Shaping a minibinder against a DUF3060 domain-containing protein

The site on this target, a DUF3060 domain-containing protein, poses a problem of mixed chemistry. Its strands and loops present small residues such as glycine, alanine and valine alongside threonines and acidic side chains. A binder has to cover the nonpolar surface without leaving the polar groups cut off from water and short of partners.

Here a helical minibinder of 67 residues is varied one change at a time, and each variant is compared with the best so far, called the working design. All structures and outcomes come from comparing computed predictions, and none is measured.

Target sequence: MIALALALAAQVGTASVASGEPIRIAGVEQQRTIACEGRDVFVAGVDHQLTFTGACASLTLVGTDNTIIIGLKPGALVKVEGTGHNVRWKSDREPQVRVVGVDNQIERQVR

Starting binder sequence: SLYEEVARVLETLNAEELGEVIEVLNGKINRYAAKPYDPAVQLLYRSHRKAKHLYERHKAEEARAAQ

Structure prediction before any mutation:
């Protein structure tokens, strides 16, 4: 029952198994909160509103108009491609940020 | 230039028509979600943003006219 409910509630992949397997969110308008558990995060698509808790190993974001709040391991790589993304990150140390495109905001979340 | 042709068509649409286009684009983006770097998928992203901006412009104009 719970497994069937998860399949019905998600149009795209759910959080993967801890450690080693990346978290993959794709498609349109996903609104999720996911515990990273040290995994790499890959997001593709449009109009997502996502929160990744804990310390993620990395973020790769492709598409348009995605809003991401993410906790990162120190020195994590953040790759953003596209337009109109808003990324707020938390980490003890600056991530390595690479951005291609326009109208993107990638900033430390204060507080 | 394919995007330019798409954008020109989108500029001619009203809000209801743009909403229908956005729904079609959403379906295609979901269908090809595993290939974000494919040029055809990049065109879908760009067209979606343009359609959404035009839709929101129409809605703002409608709200102002109703005041």
């Amino acid at each position: 029952m719970i497994a069937l409910a998860l399949a019905l509630a998600a149009q795209v992949g759910t959080a993967s198994v801890a450690s080693g397997e990346p978290i993959r969110i794709a498609g349109v308008e996903q609104q999720r909160t996911i515990a990273c558990e040290g995994r790499d995060v890959f997001v593709a698509g449009v109009d997502h509103q996502l929160t990744f808790t804990g310390a993620c190993a990395s973020l790769t974001l492709v598409g348009t108009d995605n809003t991401i709040i993410i906790g990162l391991k120190p020195g994590a790589l953040v790759k953003v491609e596209g337009t109109g993304h808003n990324v707020r990150w938390k980490s003890d140390r600056e991530p390595q940020v690479r951005v291609v495109g326009v109208d993107n905001q990638i900033e430390r979340q204060v507080r | 230039s394919l995007y330019e042709e798409v954008a020109r068509v989108l500029e001619t649409l009203n809000a209801e028509e743009l909403g229908e286009v956005i729904e079609v684009l959403n379906g295609k983006i979901n269908r090809y979600a595993a290939k974000p770097y494919d040029p055809a998928v990049q065109l879908l992203y760009r067209s979606h943003r343009k359609a959404k901006h035009l839709y929101e412009r129409h809605k703002a104009e409608e709200a102002r006219a109703a005041q």

1. The first round makes the change Arg49Leu in the binder's third helix, where arginine forms salt bridges with target Asp65 and Asp103 and rests against Thr83. The modelled interface deteriorates, and arginine stays. The variant cannot be placed reliably on the target, plausibly because leucine offers nothing to the two carboxylates.

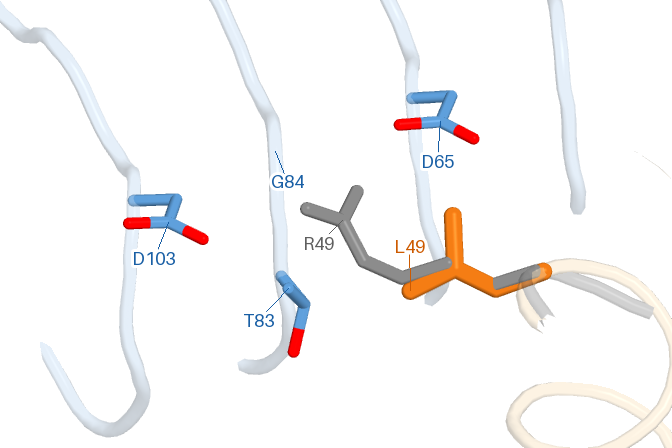
Arg49Leu overlaid on the earlier pose, with the old side chain gray, the new one orange, and target Asp65, Thr83 and Asp103 blue. Dashes in these pictures mark polar contacts in a single prediction; some don't hold up in repeat predictions, and the text doesn't count them.

2. Asn30Asp alters a second-helix residue that touches target Val28 and hydrogen bonds to its backbone. This variant scores below the working design and is set aside. Its binding mode is uncertain, but aspartate lacks the amide hydrogen bond donor and adds a charge, and either could spoil the backbone contact.

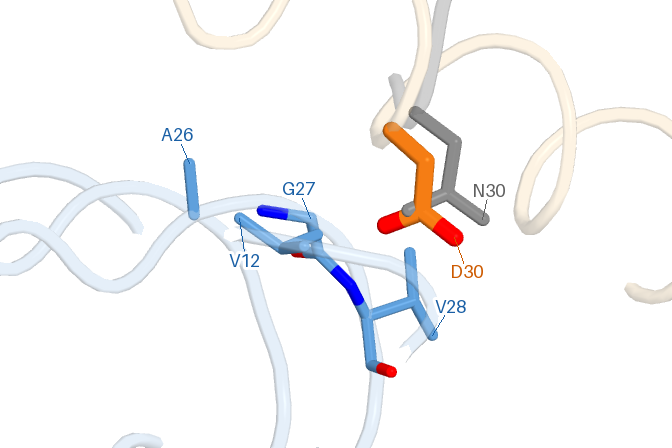
Asn30Asp overlaid on the earlier pose, near target Ala26, Gly27 and Val28.

3. Arg49His again replaces the arginine that reaches target Asp65, Asp103 and Thr83. Predicted affinity rises sharply, and the change enters the working design. Histidine lies against target Thr64 and Thr83 and hydrogen bonds to Asp65. A compact polar ring may fit these loops better than a long, flexible side chain, even at the price of two salt bridges.

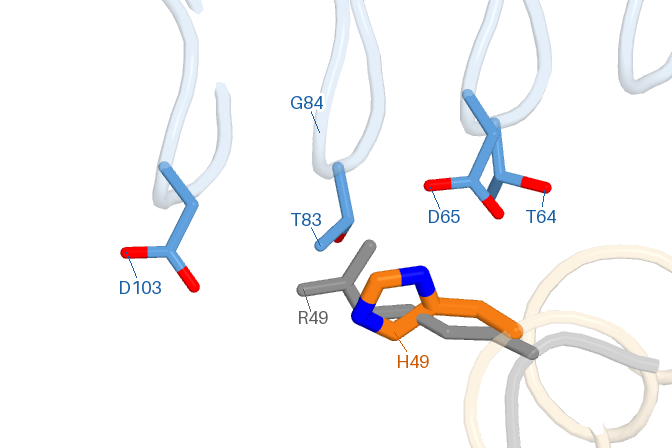
Arg49His with target Thr64, Asp65, Thr83 and Asp103.

4. In the third helix, Gln42Leu replaces a glutamine that only grazes target Val62. The modelled interface deteriorates badly, so glutamine is kept. Leucine makes only marginal contact with target Val62 and Glu81, and these contacts do not explain so large a loss.

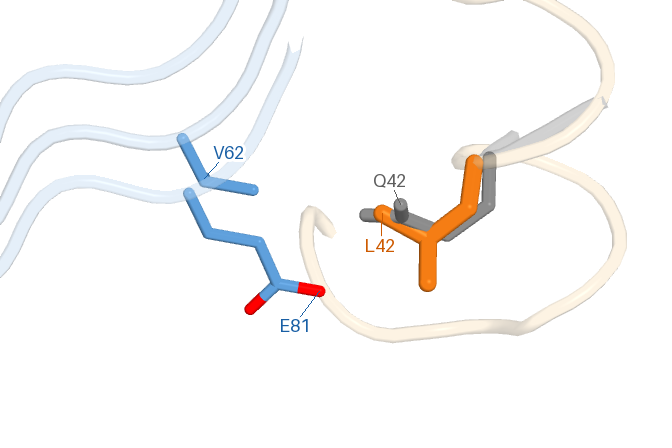
Gln42Leu beside target Val62 and Glu81.

5. His49Thr puts a small hydroxyl-bearing residue in place of the ring that meets target Thr64, Asp65 and Thr83. The variant scores far below the working design and is dropped. No dependable bound arrangement emerges. Threonine can form hydrogen bonds, but it is probably too short to span the same partners.

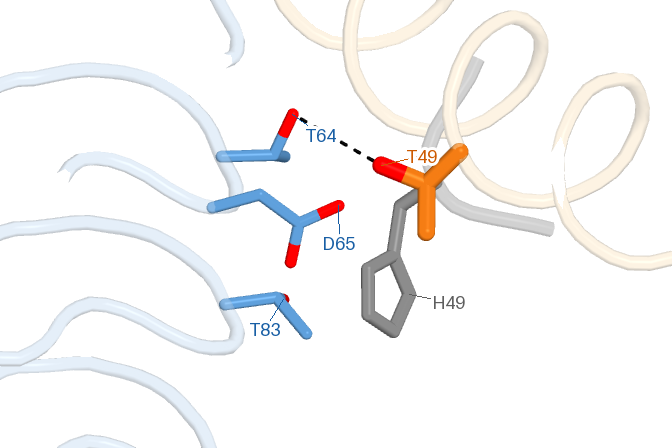
His49Thr with target Thr64, Asp65 and Thr83.

6. Pro36Ala changes the loop between the binder's second and third helices, where proline sits against target Phe42 and Ala44. Predicted affinity falls steeply, and proline remains. The prediction does not settle on a complex. Proline restricts the backbone, so in this sequence it may help hold the loop in position.

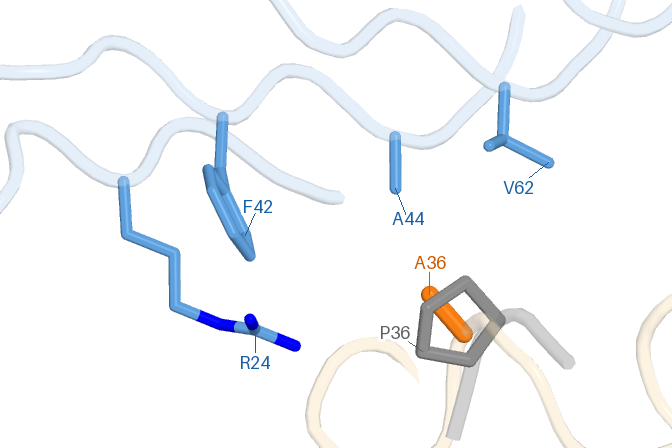
Pro36Ala near target Phe42, Ala44 and Val62.

7. Tyr45Phe removes the hydroxyl from a third-helix ring that covers target Gly45, Val46, Val62 and Gly63. The modelled interface improves, and Phe45 is carried forward with His49. Phenylalanine covers the same four residues, while binder Ala33 loses contact with target Ala26, and binder Tyr37 with target Phe42. Glycines let a ring approach the backbone closely, and this glycine and valine patch may prefer one with no hydroxyl to satisfy.

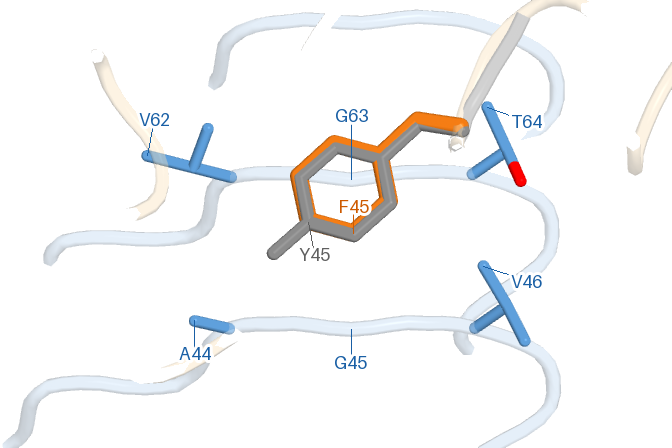
Tyr45Phe with target Gly45, Val46, Val62 and Gly63.

8. Pro36Ala is now made in the design carrying Phe45, where the proline contacts target Phe42, Ala44 and Val62. It scores above the working design and is adopted. Alanine keeps only the Val62 contact, but nearby binder Ala33 gains target Ala26 and Ala44, suggesting that the loop settles differently. Only Tyr45Phe separates this variant from that of round 6, so the effect of a change can depend on a residue elsewhere.

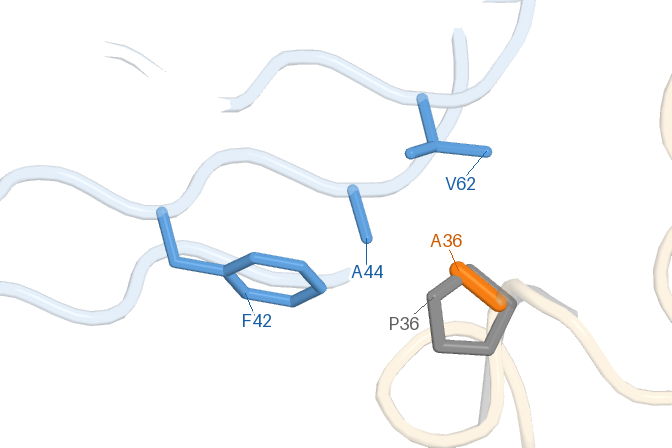
Pro36Ala beside target Phe42, Ala44 and Val62.

9. Phe45Ile exchanges the ring over target Gly45, Val46, Val62 and Gly63 for a branched aliphatic side chain. A large fall in predicted affinity follows, and phenylalanine is retained. The variant has no trustworthy placement. Being nonpolar is apparently not enough here, perhaps because isoleucine lacks a broad, flat face to lay over the glycines.

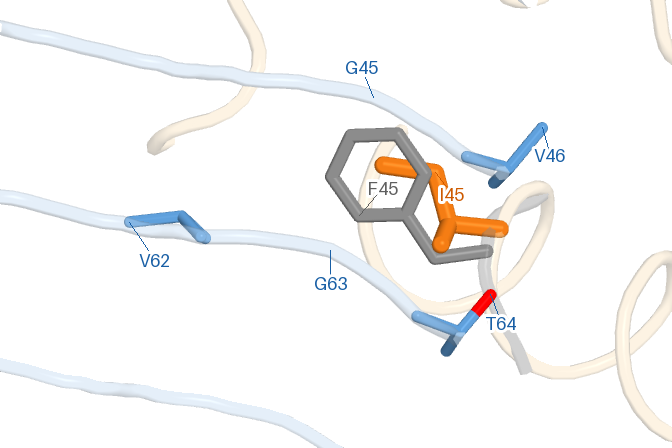
Phe45Ile overlaid on the earlier pose, with target Gly45, Val46, Val62 and Gly63.

10. Further along the third helix, Lys52Leu replaces the lysine that forms a salt bridge with target Asp47. The modelled interface deteriorates severely, and the change is discarded. How this variant would dock is unclear. The likely cost is the lost charge pair, since leucine leaves only hydrocarbon facing the carboxylate.

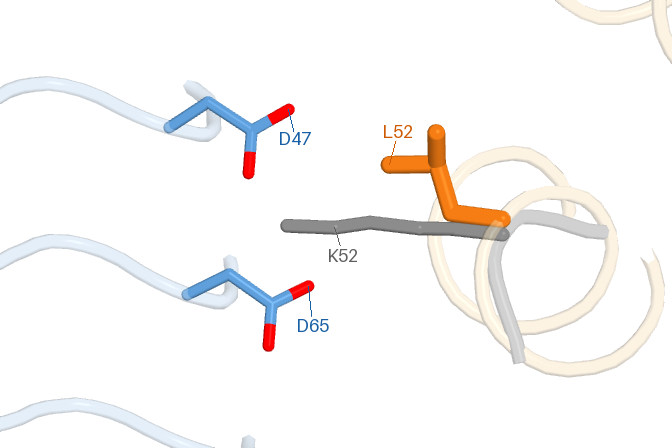
Lys52Leu overlaid on the earlier pose, near target Asp47 and Asp65.

11. His49Gln offers an amide where histidine touches target Thr64 and Thr83 and hydrogen bonds to Asp65. The result scores far below the working design, which keeps histidine. No convincing complex is predicted. Glutamine has similar reach and can donate a hydrogen bond, so the ring's shape and rigidity may be what is missing.

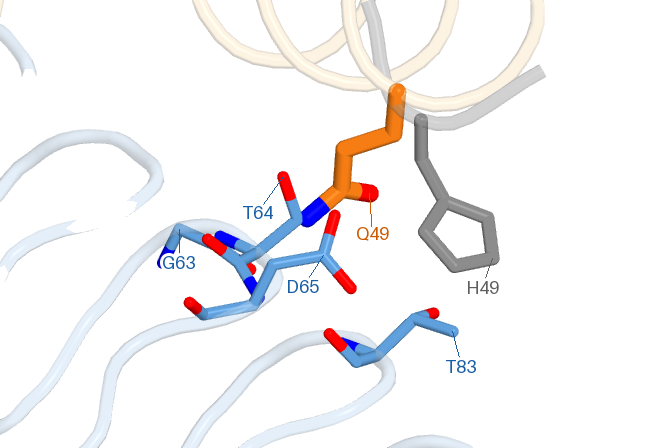
His49Gln overlaid on the earlier pose, with target Thr64, Asp65 and Thr83.

12. Asn26Arg lengthens a second-helix residue that leans on target Val28. Predicted affinity is about the same, and asparagine stays. Arginine keeps the Val28 contact and adds salt bridges to target Glu29 and Asp47, but binder Asn30 loses its packing against target Val28, as does binder Tyr37 against target Glu81. The gains and losses may cancel, and exposed salt bridges often contribute little because water competes for both charges.

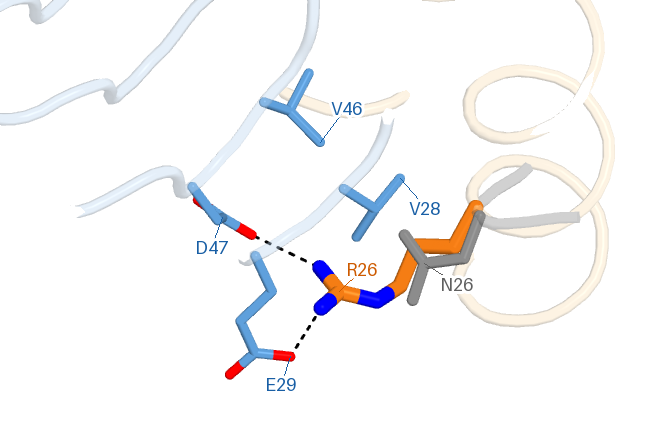
Asn26Arg with target Val28, Glu29 and Asp47.

13. In the binder's loop, Tyr37His substitutes a smaller ring for the one lying against target Val62 and Glu81. Predicted affinity falls a long way, so tyrosine is kept. The variant's position on the target is unresolved. Histidine may be too small or too polar to provide the same coverage.

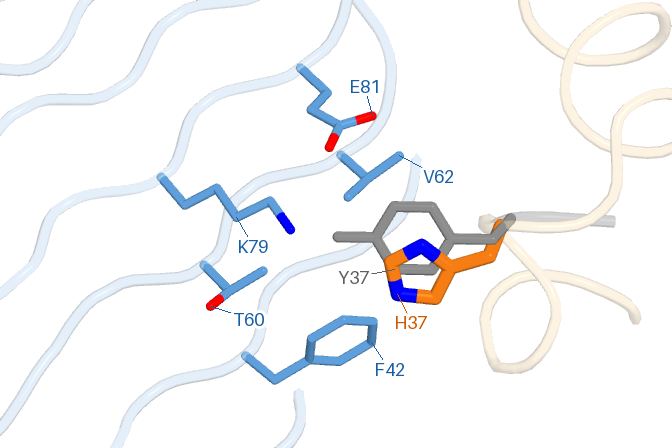
Tyr37His overlaid on the earlier pose, near target Phe42, Val62 and Glu81.

14. Lys52Ser trades the lysine paired with target Asp47 for a short, neutral, polar residue. The modelled interface deteriorates greatly, and lysine remains. As with leucine, no reliable binding mode appears. Since a polar and a nonpolar replacement both fare poorly, the position probably depends on lysine's charge, its reach or both.

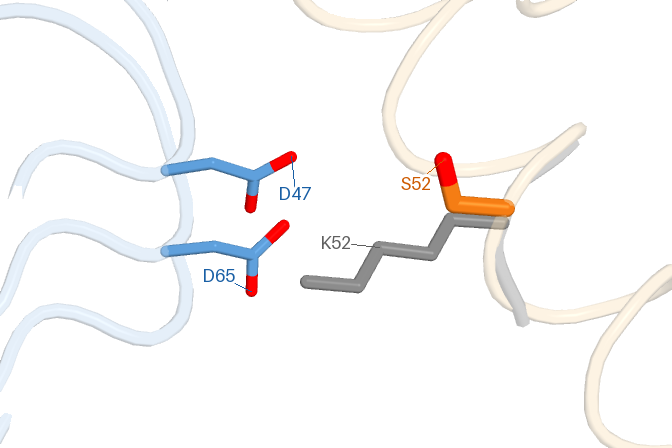
Lys52Ser overlaid on the earlier pose, near target Asp47 and Asp65.

15. His49Asn places a shorter amide at the position contacting target Thr64, Asp65 and Thr83. It scores far below the working design and is not taken forward. The prediction gives no firm placement. Asparagine can mimic one of histidine's ring nitrogens, but together with threonine and glutamine it suggests that hydrogen bonding ability alone is insufficient.

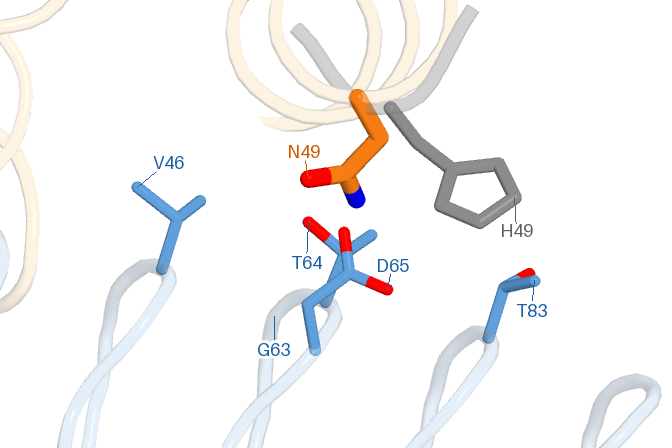
His49Asn overlaid on the earlier pose, with target Thr64, Asp65 and Thr83.

16. Ala34Leu enlarges a loop residue that just brushes target Ala26 and Phe42. The modelled interface is essentially unchanged in quality, and alanine stays. Leucine makes fuller contact with both residues, and binder Lys52 gains packing against target Asp47, but binder Ala33 loses target Ala26. The larger side chain may mostly take over contact that its neighbour supplied.

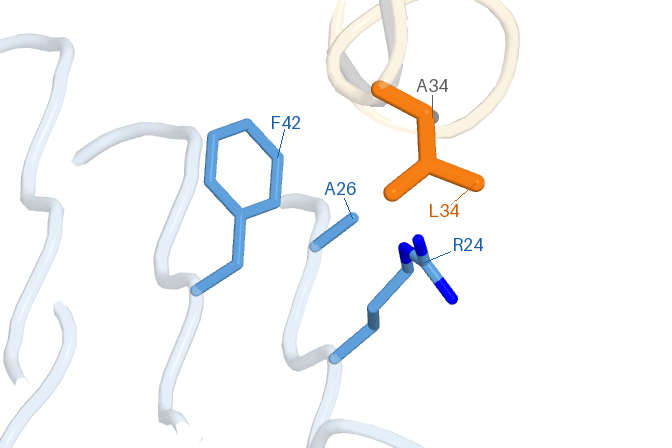
Ala34Leu beside target Arg24, Ala26 and Phe42.

The best design in the series carries Pro36Ala/Tyr45Phe/Arg49His. It scores far above the starting binder, and its interface is predicted with confidence.

Final binder sequence: SLYEEVARVLETLNAEELGEVIEVLNGKINRYAAKAYDPAVQLLFRSHHKAKHLYERHKAEEARAAQ

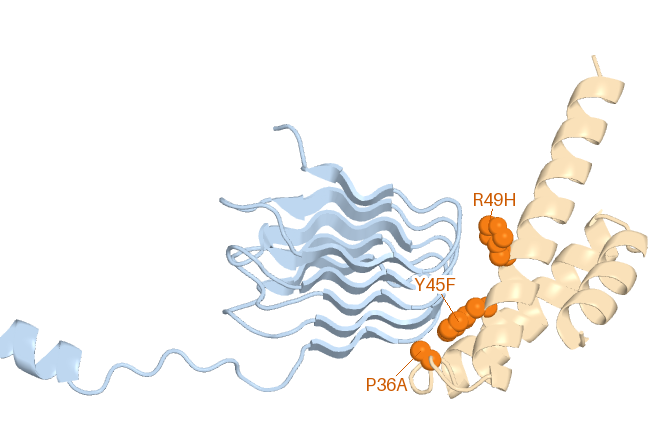
The whole final complex, with the target pale blue, the binder pale orange and the side chains that differ from the start as orange spheres.

The predictions favor a binder whose third helix supplies three kinds of side chain. Position 45 needs a flat aromatic ring over the target's glycines and valines, with phenylalanine ahead of tyrosine. Position 49 does best with histidine, which both packs against target Thr64 and Thr83 and hydrogen bonds to Asp65. Position 52 calls for a long, positively charged lysine facing target Asp47.

Elsewhere on the binder, they favor the neutral amide of Asn30 at the backbone of target Val28, the large ring of Tyr37 against target Val62 and Glu81, and glutamine over leucine at position 42. Alanine is preferred at position 36 with Phe45, but proline with Tyr45. Binder Ile29, Ala33 and His48 also contact the target, though they are not varied here.

The changes to avoid are those that put leucine in place of a partner of the target's aspartates, or that shrink or remove the rings at positions 37, 45 and 49. Extra contacts from larger residues at positions 26 and 34 bring no clear gain in predicted affinity.